The starting design was a 126-residue nanobody directed against an HTH merR-type domain-containing protein from Bacillota.

Target sequence: MTISEVSTKFDLSQDTLRYYERIGLIPPVNRNKNGIREYTEEDCKWVDFIKCMRQSAGLPVEVLIEYVGLFQQGGPED

Starting nanobody: QVQLVESGGGLVQAGGSLRLSCAVSGRTSSISFVGWFRQAPGKEREFVAGIAWLIGFPYVADSAKGRFTISRDNAKNSVYLQMDSLKPEDTALYYCAARRPGSDYSFLSPYAYNYWGQGTQVTVSS

A model of the two together, with the target as the first chain:
């Protein structure tokens, strides 16, 4: 999916999606051969998770960045 | 298709504990979140606790915080709700549910969930 399609699907601005990637809230999104962001199904699960925690659970960005960083480094055991 | 089967409900005295299990099967790669909801007679289904399927991040509703713990066993594709210090007010039919990514509804809303189990009864006597 393109960033525009993800933006529509999740009701998040393209600037918000770029910001989330830039600060490490979501993992880096691969670019296709033309240099355009190509969101996978797994990327969409990350976007859904961050949206849910930010908007519905009200968790601060700083808390979520720390958790995502720990998960990417091997994560805590269950 | 995703199937959910709850177990572990029963009758317990106030202050007691129960552990609910939700076995998740089918196309489990298609879901983003698994949640526990409960419904007391005459009431709407309410969110109790949930877990992000991809990364195992737990979230517990304020009414259950400190008493209930949610966890996942990835090897068994199962989600567990450990319920401690149970109160008569916890008496309800408990449902396991799974959501796909991109719902317009909050993950706290039952409307955000695509797949539902049959429910398991929890009864807490005073």
């Amino acid at each position: 999916m393109t960033i525009s399609e993800v933006s529509t699907k999740f009701d998040l601005s393209q600037d918000t999606l770029r910001y989330y990637e830039r600060i490490g809230l979501i993992p880096p999104v691969n670019r296709n051969k033309n240099g355009i962001r190509e969101y996978t199904e797994e990327d969409c699960k990350w976007v859904d998770f961050i949206k849910c925690m930010r908007q519905s659970a009200g968790l601060p960005v700083e808390v979520l960045i720390e958790y995502v960083g720990l998960f990417q480094q091997g994560g805590p055991e269950d | 298709q995703v199937q959910l089967v709850e177990s572990g409900g029963g009758l317990v005295q106030a202050g007691g504990s129960l552990r609910l299990s939700c076995a998740v099967s089918g196309r489990t790669s298609s879901i983003s979140f698994v949640g526990w909801f409960r419904q007391a007679p005459g009431k709407e289904r309410e969110f109790v606790a949930g877990i992000a399927w991809l990364i195992g991040f737990p979230y517990v509703a304020d009414s259950a915080k400190g008493r209930f713990t949610i966890s996942r066993d990835n090897a068994k594709n199962s989600v567990y709700l450990q319920m401690d210090s149970l109160k008569p007010e916890d008496t309800a039919l408990y449902y396991c549910a799974a959501r796909r990514p991109g719902s317009d509804y909050s993950f706290l809303s039952p409307y955000a969930y695509n797949y539902w189990g049959q429910g398991t009864q929890v009864t807490v006597s005073s």

Residues are numbered sequentially along each chain, not by an antibody scheme. All structures and outcomes were computed, and none was measured by experiment.

The nanobody sat on a largely helical surface, using all three complementarity-determining regions (CDRs). Its CDR2 residues Ala52, Leu54, Ile55 and Phe57 covered a hydrophobic patch that included target Trp46, Phe49, Met53, Tyr67 and Phe71. Binder Ser32 in CDR1, with Arg99 and Gly102 in CDR3, made polar contacts to target Asp48, while binder Phe107 lay against the target stretch from Cys52 to Ala57.

## Variant 1: Ile55→Trp

Ile55, in CDR2, packed against target Trp46, Phe49, Tyr67 and Phe71. Introduced into this binder, Ile55→Trp was a roughly neutral change for predicted binding, and the starting design remained the running best. The tryptophan reached target Lys45 and made a backbone hydrogen bond to Tyr67, but neighbouring Leu54 exchanged target Glu42 and Trp46 for Lys45. Gains and losses may have cancelled.

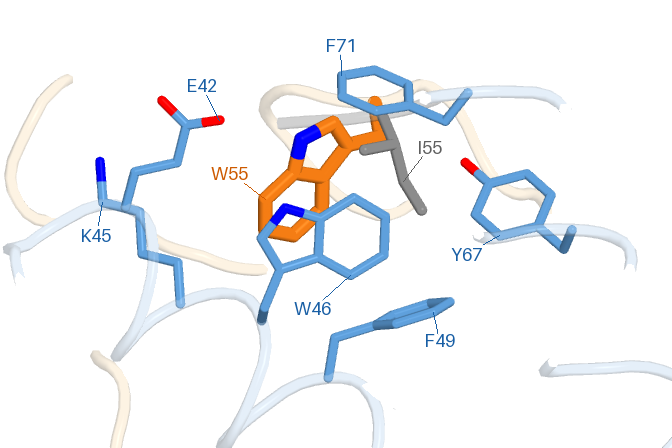
Ile55→Trp near target Trp46, Phe49, Tyr67 and Phe71, with the old side chain gray, the new one orange and target residues blue. In every panel, a dashed line is a polar contact in that particular model; only those that persist from model to model count as bonds in the text.

## Variant 2: Leu54→Tyr

Leu54, also in CDR2, rested on target Glu42 and Trp46. The bottom line on Leu54→Tyr was improved predicted binding, and it was carried forward. The tyrosine hydrogen-bonded to Glu42 and packed on it and on target Phe71, which binder Ile55 no longer touched. A ring bearing a hydroxyl probably suited this border between charged and aromatic surface.

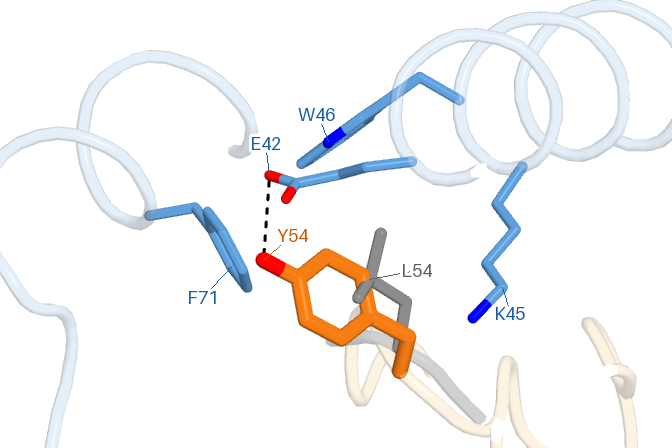
Leu54→Tyr beside target Glu42, Lys45, Trp46 and Phe71.

## Variant 3: Ser29→Tyr, Ala52→Lys, Phe57→Val and Tyr59→Phe

Ser29 in CDR1 made a backbone hydrogen bond to target Lys45. In CDR2, Ala52 touched target Phe49, Phe57 contacted Phe49, Met53, Leu59 and Tyr67, and Tyr59 lay on Ala57. Together, the substitutions sharply lowered predicted affinity and were discarded. No reliable binding mode emerged. Placing a charge against Phe49 and shrinking residue 57 were both plausible causes, but neither was isolated.

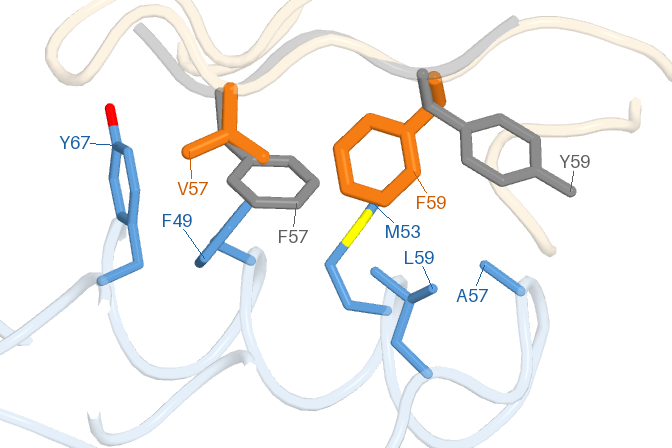
Phe57→Val and Tyr59→Phe, overlaid on the earlier pose, near target Phe49, Met53, Ala57, Leu59 and Tyr67.

## Variant 4: Phe57→Met and Tyr59→Phe

These substitutions involved the same CDR2 rings, Phe57 in the hydrophobic patch and Tyr59 against target Ala57. Grafting them onto the running best greatly loosened its predicted grip, and they were dropped. The binder could not be placed with confidence. Flexible methionine may have been a poor replacement for a flat ring, although Tyr59→Phe, shared with the previous variant, could also have been responsible.

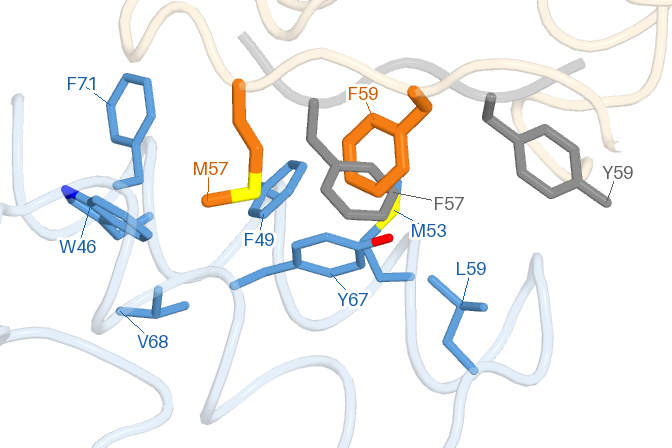
Phe57→Met and Tyr59→Phe near target Phe49, Met53, Leu59 and Tyr67.

## Variant 5: Ile55→Leu and Phe107→Ile

Ile55 now packed on target Trp46, Phe49 and Tyr67, with a backbone hydrogen bond to the last. Phe107, in CDR3, covered target Cys52, Met53, Ser56 and Ala57. The computed verdict was a large loss, and the running best stood. The model gave no dependable pose. Both replacements were hydrophobic, suggesting that shape mattered at one or both sites.

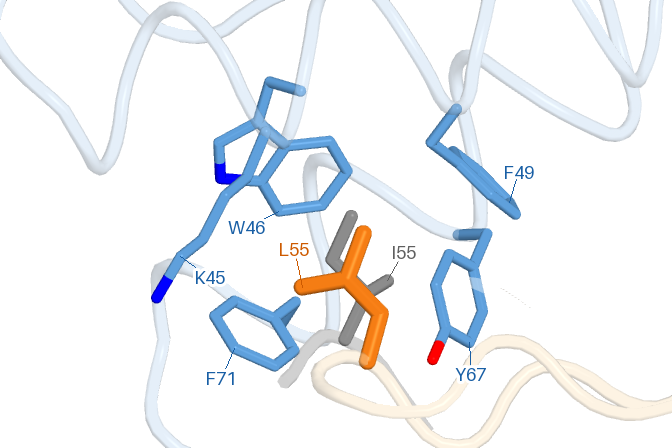
Ile55→Leu among target Lys45, Trp46, Phe49, Tyr67 and Phe71.

## Variant 6: Phe107→Tyr

This substitution added only a hydroxyl to the binder ring lying on target Cys52, Met53, Ser56 and Ala57. Phe107→Tyr was a severe setback for predicted binding and was not kept. No convincing complex was obtained. The site probably fitted phenylalanine closely, leaving the hydroxyl without room or a hydrogen-bonding partner.

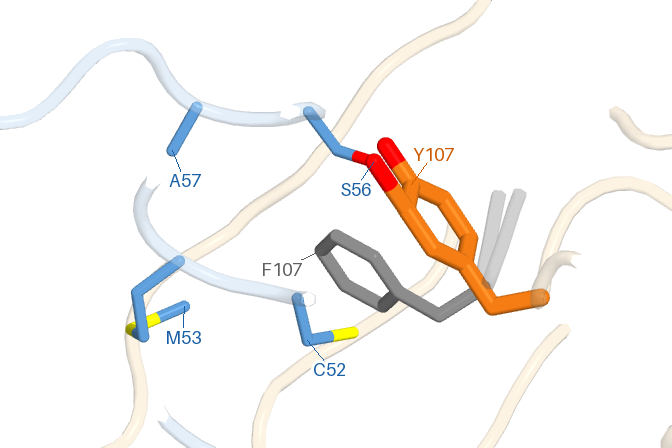
Phe107→Tyr against target Cys52, Met53, Ser56 and Ala57.

## Variant 7: Ile55→Trp and Pro101→Met

Ile55 still lay on target Trp46, Phe49 and Tyr67, while Pro101 in CDR3 touched target Phe10, Lys45 and Asp48. The net result was improved predicted binding, and this became the running best.

Trp55 spread across target Glu42, Lys45, Trp46, Phe49 and Phe71, hydrogen-bonded to the Lys45 backbone and retained the backbone bond to Tyr67. Met101 added target Cys44 to the proline's contacts. Binder Tyr54 lost Glu42, and binder Ser29 lost its bond to Lys45. Broader packing probably outweighed these losses. Because Trp55 had been neutral beside Leu54, the gain could have come from Met101, from pairing Trp55 with Tyr54, or from both.

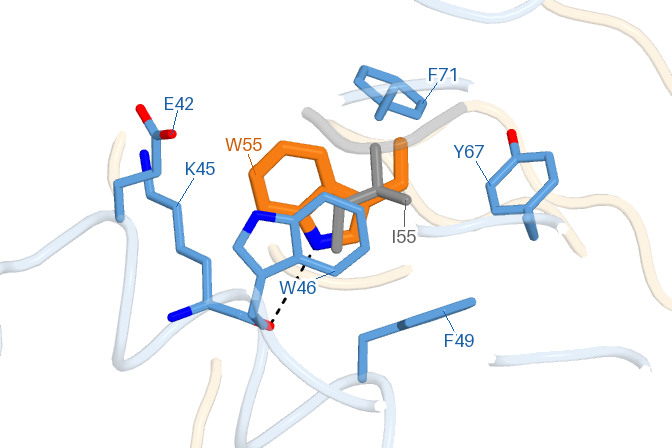
Ile55→Trp among target Glu42, Lys45, Trp46, Phe49, Tyr67 and Phe71.

## Variant 8: Ser106→Tyr

Ser106, in CDR3, hydrogen-bonded to target Ser56. Replacing it with tyrosine cut predicted affinity steeply, and the serine stayed. The ring packed on target Gln55 and Ser56 without forming that bond. These contacts did not explain so large a drop, though a rigid, bulky ring may have disturbed the loop.

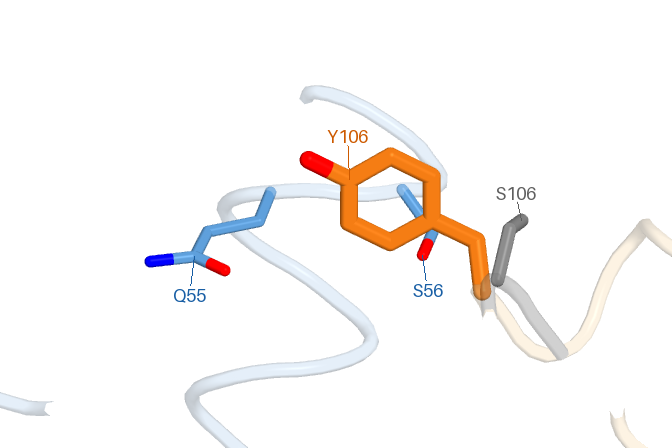
Ser106→Tyr beside target Gln55 and Ser56.

## Variant 9: Gly102→Ser and Ser106→Arg

In CDR3, Gly102 made a backbone hydrogen bond to target Asp48, and Ser106 bonded to target Ser56. Grafting both substitutions onto the running best tightened its predicted grip, and both were retained.

Ser102 preserved the backbone bond, whereas Arg106 only grazed Ser56, so the hydrogen bond at position 106 appeared dispensable. Binder Ser103 took over target Phe10 from Met101, and binder Tyr105 gained packing on target Lys51 and Cys52. The benefit may therefore have come from a resettled loop, with neither substitution separately credited.

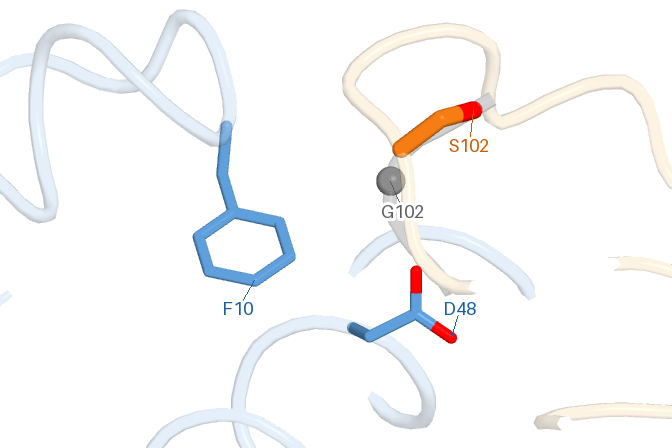
Gly102→Ser near target Phe10 and Asp48.

## Variant 10: Phe33→Leu and Tyr105→Leu

Phe33 in CDR1 packed on target Phe49, Cys52 and Met53, and Tyr105 lay along target Lys51, Cys52, Gln55 and Ser56. The calculated verdict was a heavy loss, and the pair was rejected. The binder's position was left uncertain. Leucine may have underfilled the hydrophobic site at 33, or offered too little to the largely polar surface facing 105.

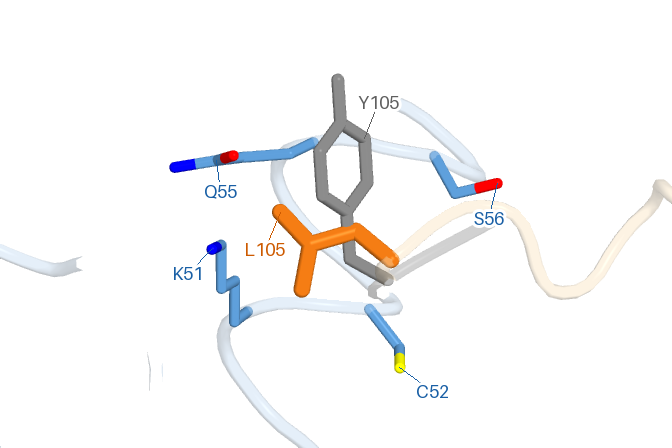
Tyr105→Leu, overlaid on the earlier pose, with target Lys51, Cys52, Gln55 and Ser56.

## Variant 11: Ser32→His and Phe107→Glu

Ser32 hydrogen-bonded to target Asp48, and Phe107 still covered target Cys52, Met53, Ser56 and Ala57. Introduced together, the substitutions were a major setback for predicted binding and were abandoned. No credible pose was found. A carboxylate against Met53 and Ala57 would probably be costly to bury, and histidine may have crowded Asp48, but their effects could not be separated.

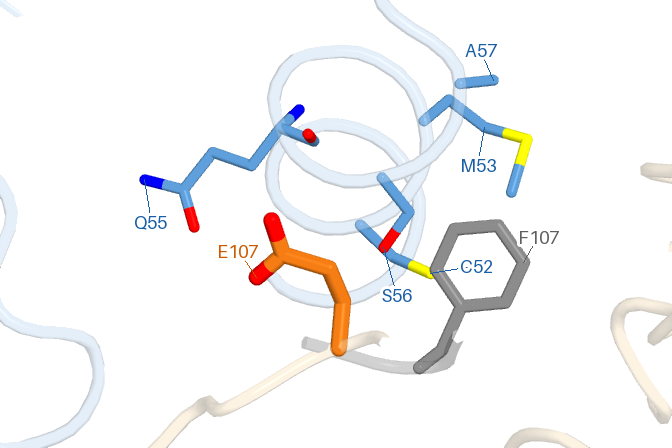
Phe107→Glu near target Cys52, Met53, Gln55, Ser56 and Ala57.

## Variant 12: Arg99→Thr and Ser102→Ala

Both CDR3 residues engaged target Asp48, Arg99 through a salt bridge and Ser102 through its backbone. The upshot was poorer predicted binding, so the running best was unchanged. Thr99 made no persistent target contact. Ala102 kept the backbone bond and packed on target Lys9 and Phe10, while binder Tyr105 gained a hydrogen bond to Asp48 and binder Phe33 lost target Phe49. The new contacts probably failed to repay the missing salt bridge.

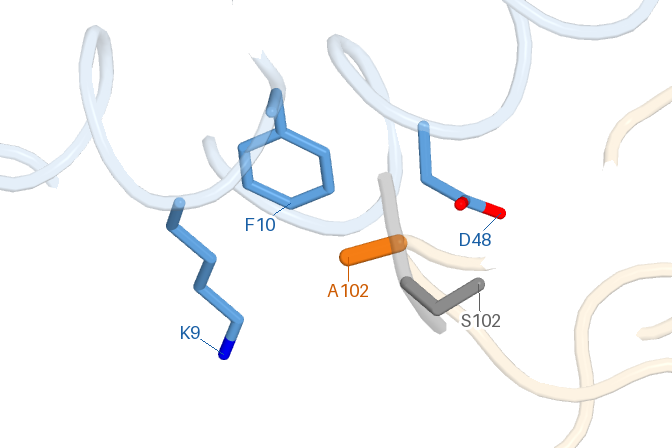
Ser102→Ala near target Lys9, Phe10 and Asp48.

## Variant 13: Phe33→Trp, Phe57→Tyr, Arg100→Glu and Tyr105→Glu

Phe33 contacted target Phe49, Cys52 and Met53, and Phe57 contacted target Phe49, Met53, Leu59 and Tyr67. In CDR3, Arg100 had no stable target contact, while Tyr105 lay along target Lys51, Cys52, Gln55 and Ser56. The combination raised predicted affinity and became the running best.

Glu105 kept the tyrosine's packing partners, adding a salt bridge to Lys51 and a backbone hydrogen bond to Ser56. Tyr57 preserved its packing and added a backbone bond to Tyr67. Trp33 held Phe49 and Met53, Glu100 stayed clear of the target, and binder Met101 regained target Phe10. Adding polar bonds while keeping aromatic packing was a plausible explanation, although no substitution was tested alone.

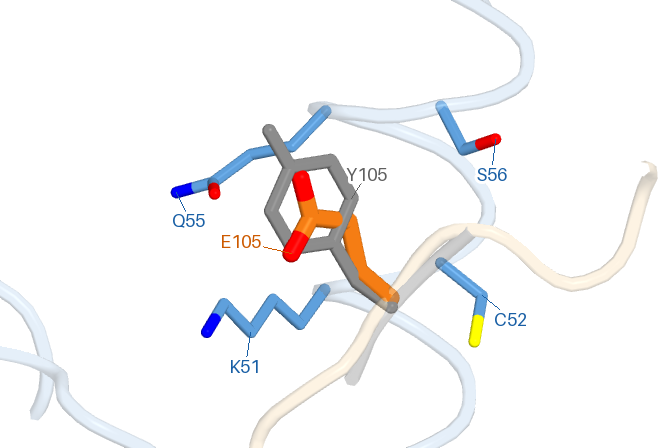
Tyr105→Glu beside target Lys51, Cys52, Gln55 and Ser56.

## Variant 14: Arg99→Gly and Glu105→Asp

Binder Arg99 and Glu105 formed salt bridges with target Asp48 and Lys51, respectively. On the running best, these substitutions greatly weakened the modelled grip and were set aside. No trustworthy pose remained. Glycine could not supply the arginine's charge, and the shorter aspartate may have struggled to reach Lys51, so both bridges may have suffered.

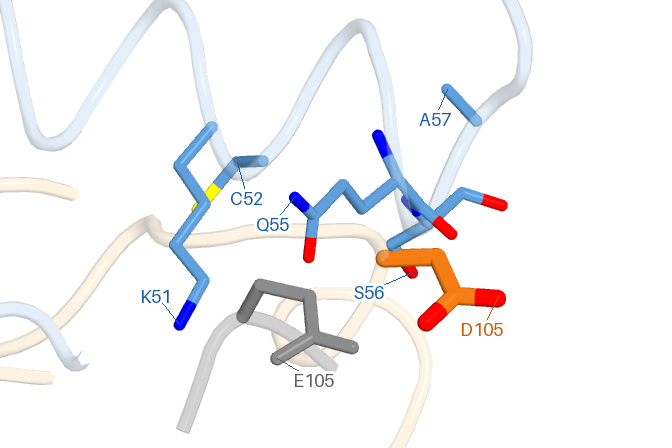
Glu105→Asp, overlaid on the earlier pose, near target Lys51, Cys52, Gln55 and Ser56.

## Variant 15: Tyr54→Ile and Ser103→Thr

Tyr54 by now packed on target Lys45, while Ser103 touched target Phe10 and made a backbone hydrogen bond to Lys51. The computed verdict was a large loss, and neither substitution was kept. Both new residues preserved those contacts, and Thr103 also reached target Asp11. Although binder Ser29 recovered its bond to Lys45, Trp55 lost its hold on that residue and Ser102 lost its bond to target Asp48. The β-branched side chains may have displaced their neighbours.

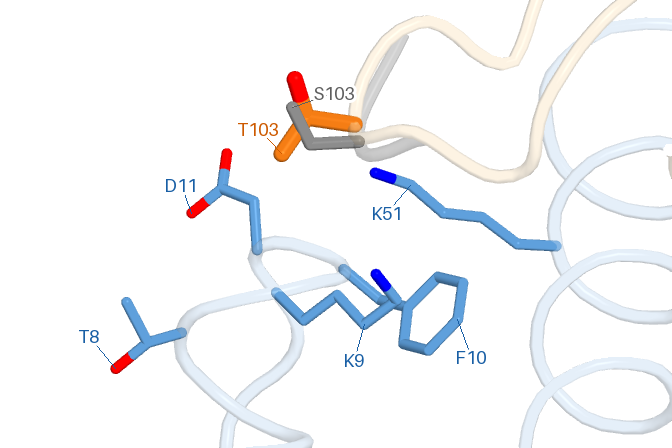
Ser103→Thr near target Phe10, Asp11 and Lys51.

## Variant 16: Glu105→Gln and Leu108→Ile

Glu105 bridged to target Lys51 and contacted Cys52, Gln55 and Ser56, whereas Leu108, also in CDR3, merely brushed Ser56. The pair proved a severe setback for predicted binding and was not adopted. Neither new residue maintained contact with the target. Removing the charge probably released position 105 from Lys51, though isoleucine may also have altered the loop.

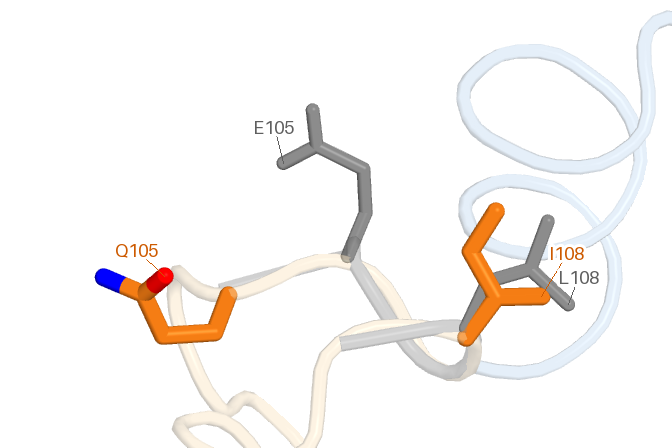
Glu105→Gln and Leu108→Ile, with the old binder overlaid on the new pose and no target residue close enough to be drawn.

## What the target favored

Variant 13 was the best design overall, with a confidently modelled interface and far better predicted binding than the start. It carried Phe33→Trp, Leu54→Tyr, Ile55→Trp, Phe57→Tyr, Arg100→Glu, Pro101→Met, Gly102→Ser, Tyr105→Glu and Ser106→Arg.

Final nanobody: QVQLVESGGGLVQAGGSLRLSCAVSGRTSSISWVGWFRQAPGKEREFVAGIAWYWGYPYVADSAKGRFTISRDNAKNSVYLQMDSLKPEDTALYYCAAREMSSDERFLSPYAYNYWGQGTQVTVSS

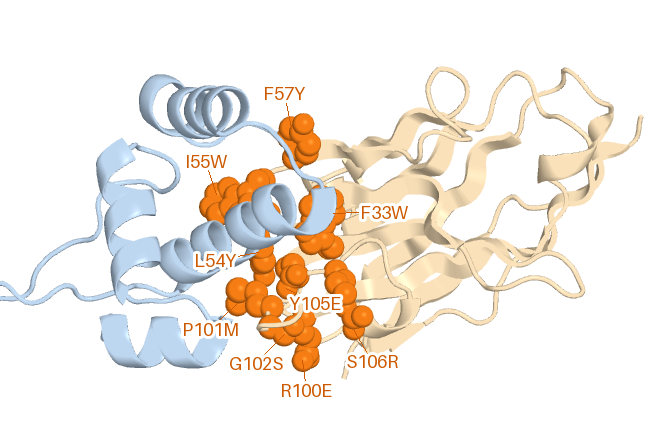
The final complex, with the target pale blue, the binder pale orange and side chains that differ from the start as orange spheres.

The predictions favored aromatic residues at binder positions 33, 55 and 57 over the target patch formed by Trp46, Phe49, Met53, Tyr67 and Phe71, with tyrosine at 54 along its edge. They favored phenylalanine at 107 against target Cys52, Met53, Ser56 and Ala57, where even an added hydroxyl was costly. Around this core, the best design paired binder Arg99, Ser32 and the backbone of Ser102 with target Asp48, and binder Glu105 with target Lys51. Its Met101 and Ser103 covered target Phe10.

The predictions disfavored tyrosine at binder position 106 or 107. Less certainly, because the substitutions came in combinations, they argued against trading interface rings for aliphatic side chains, placing charges on the hydrophobic surface, removing Arg99, and shortening or neutralizing Glu105.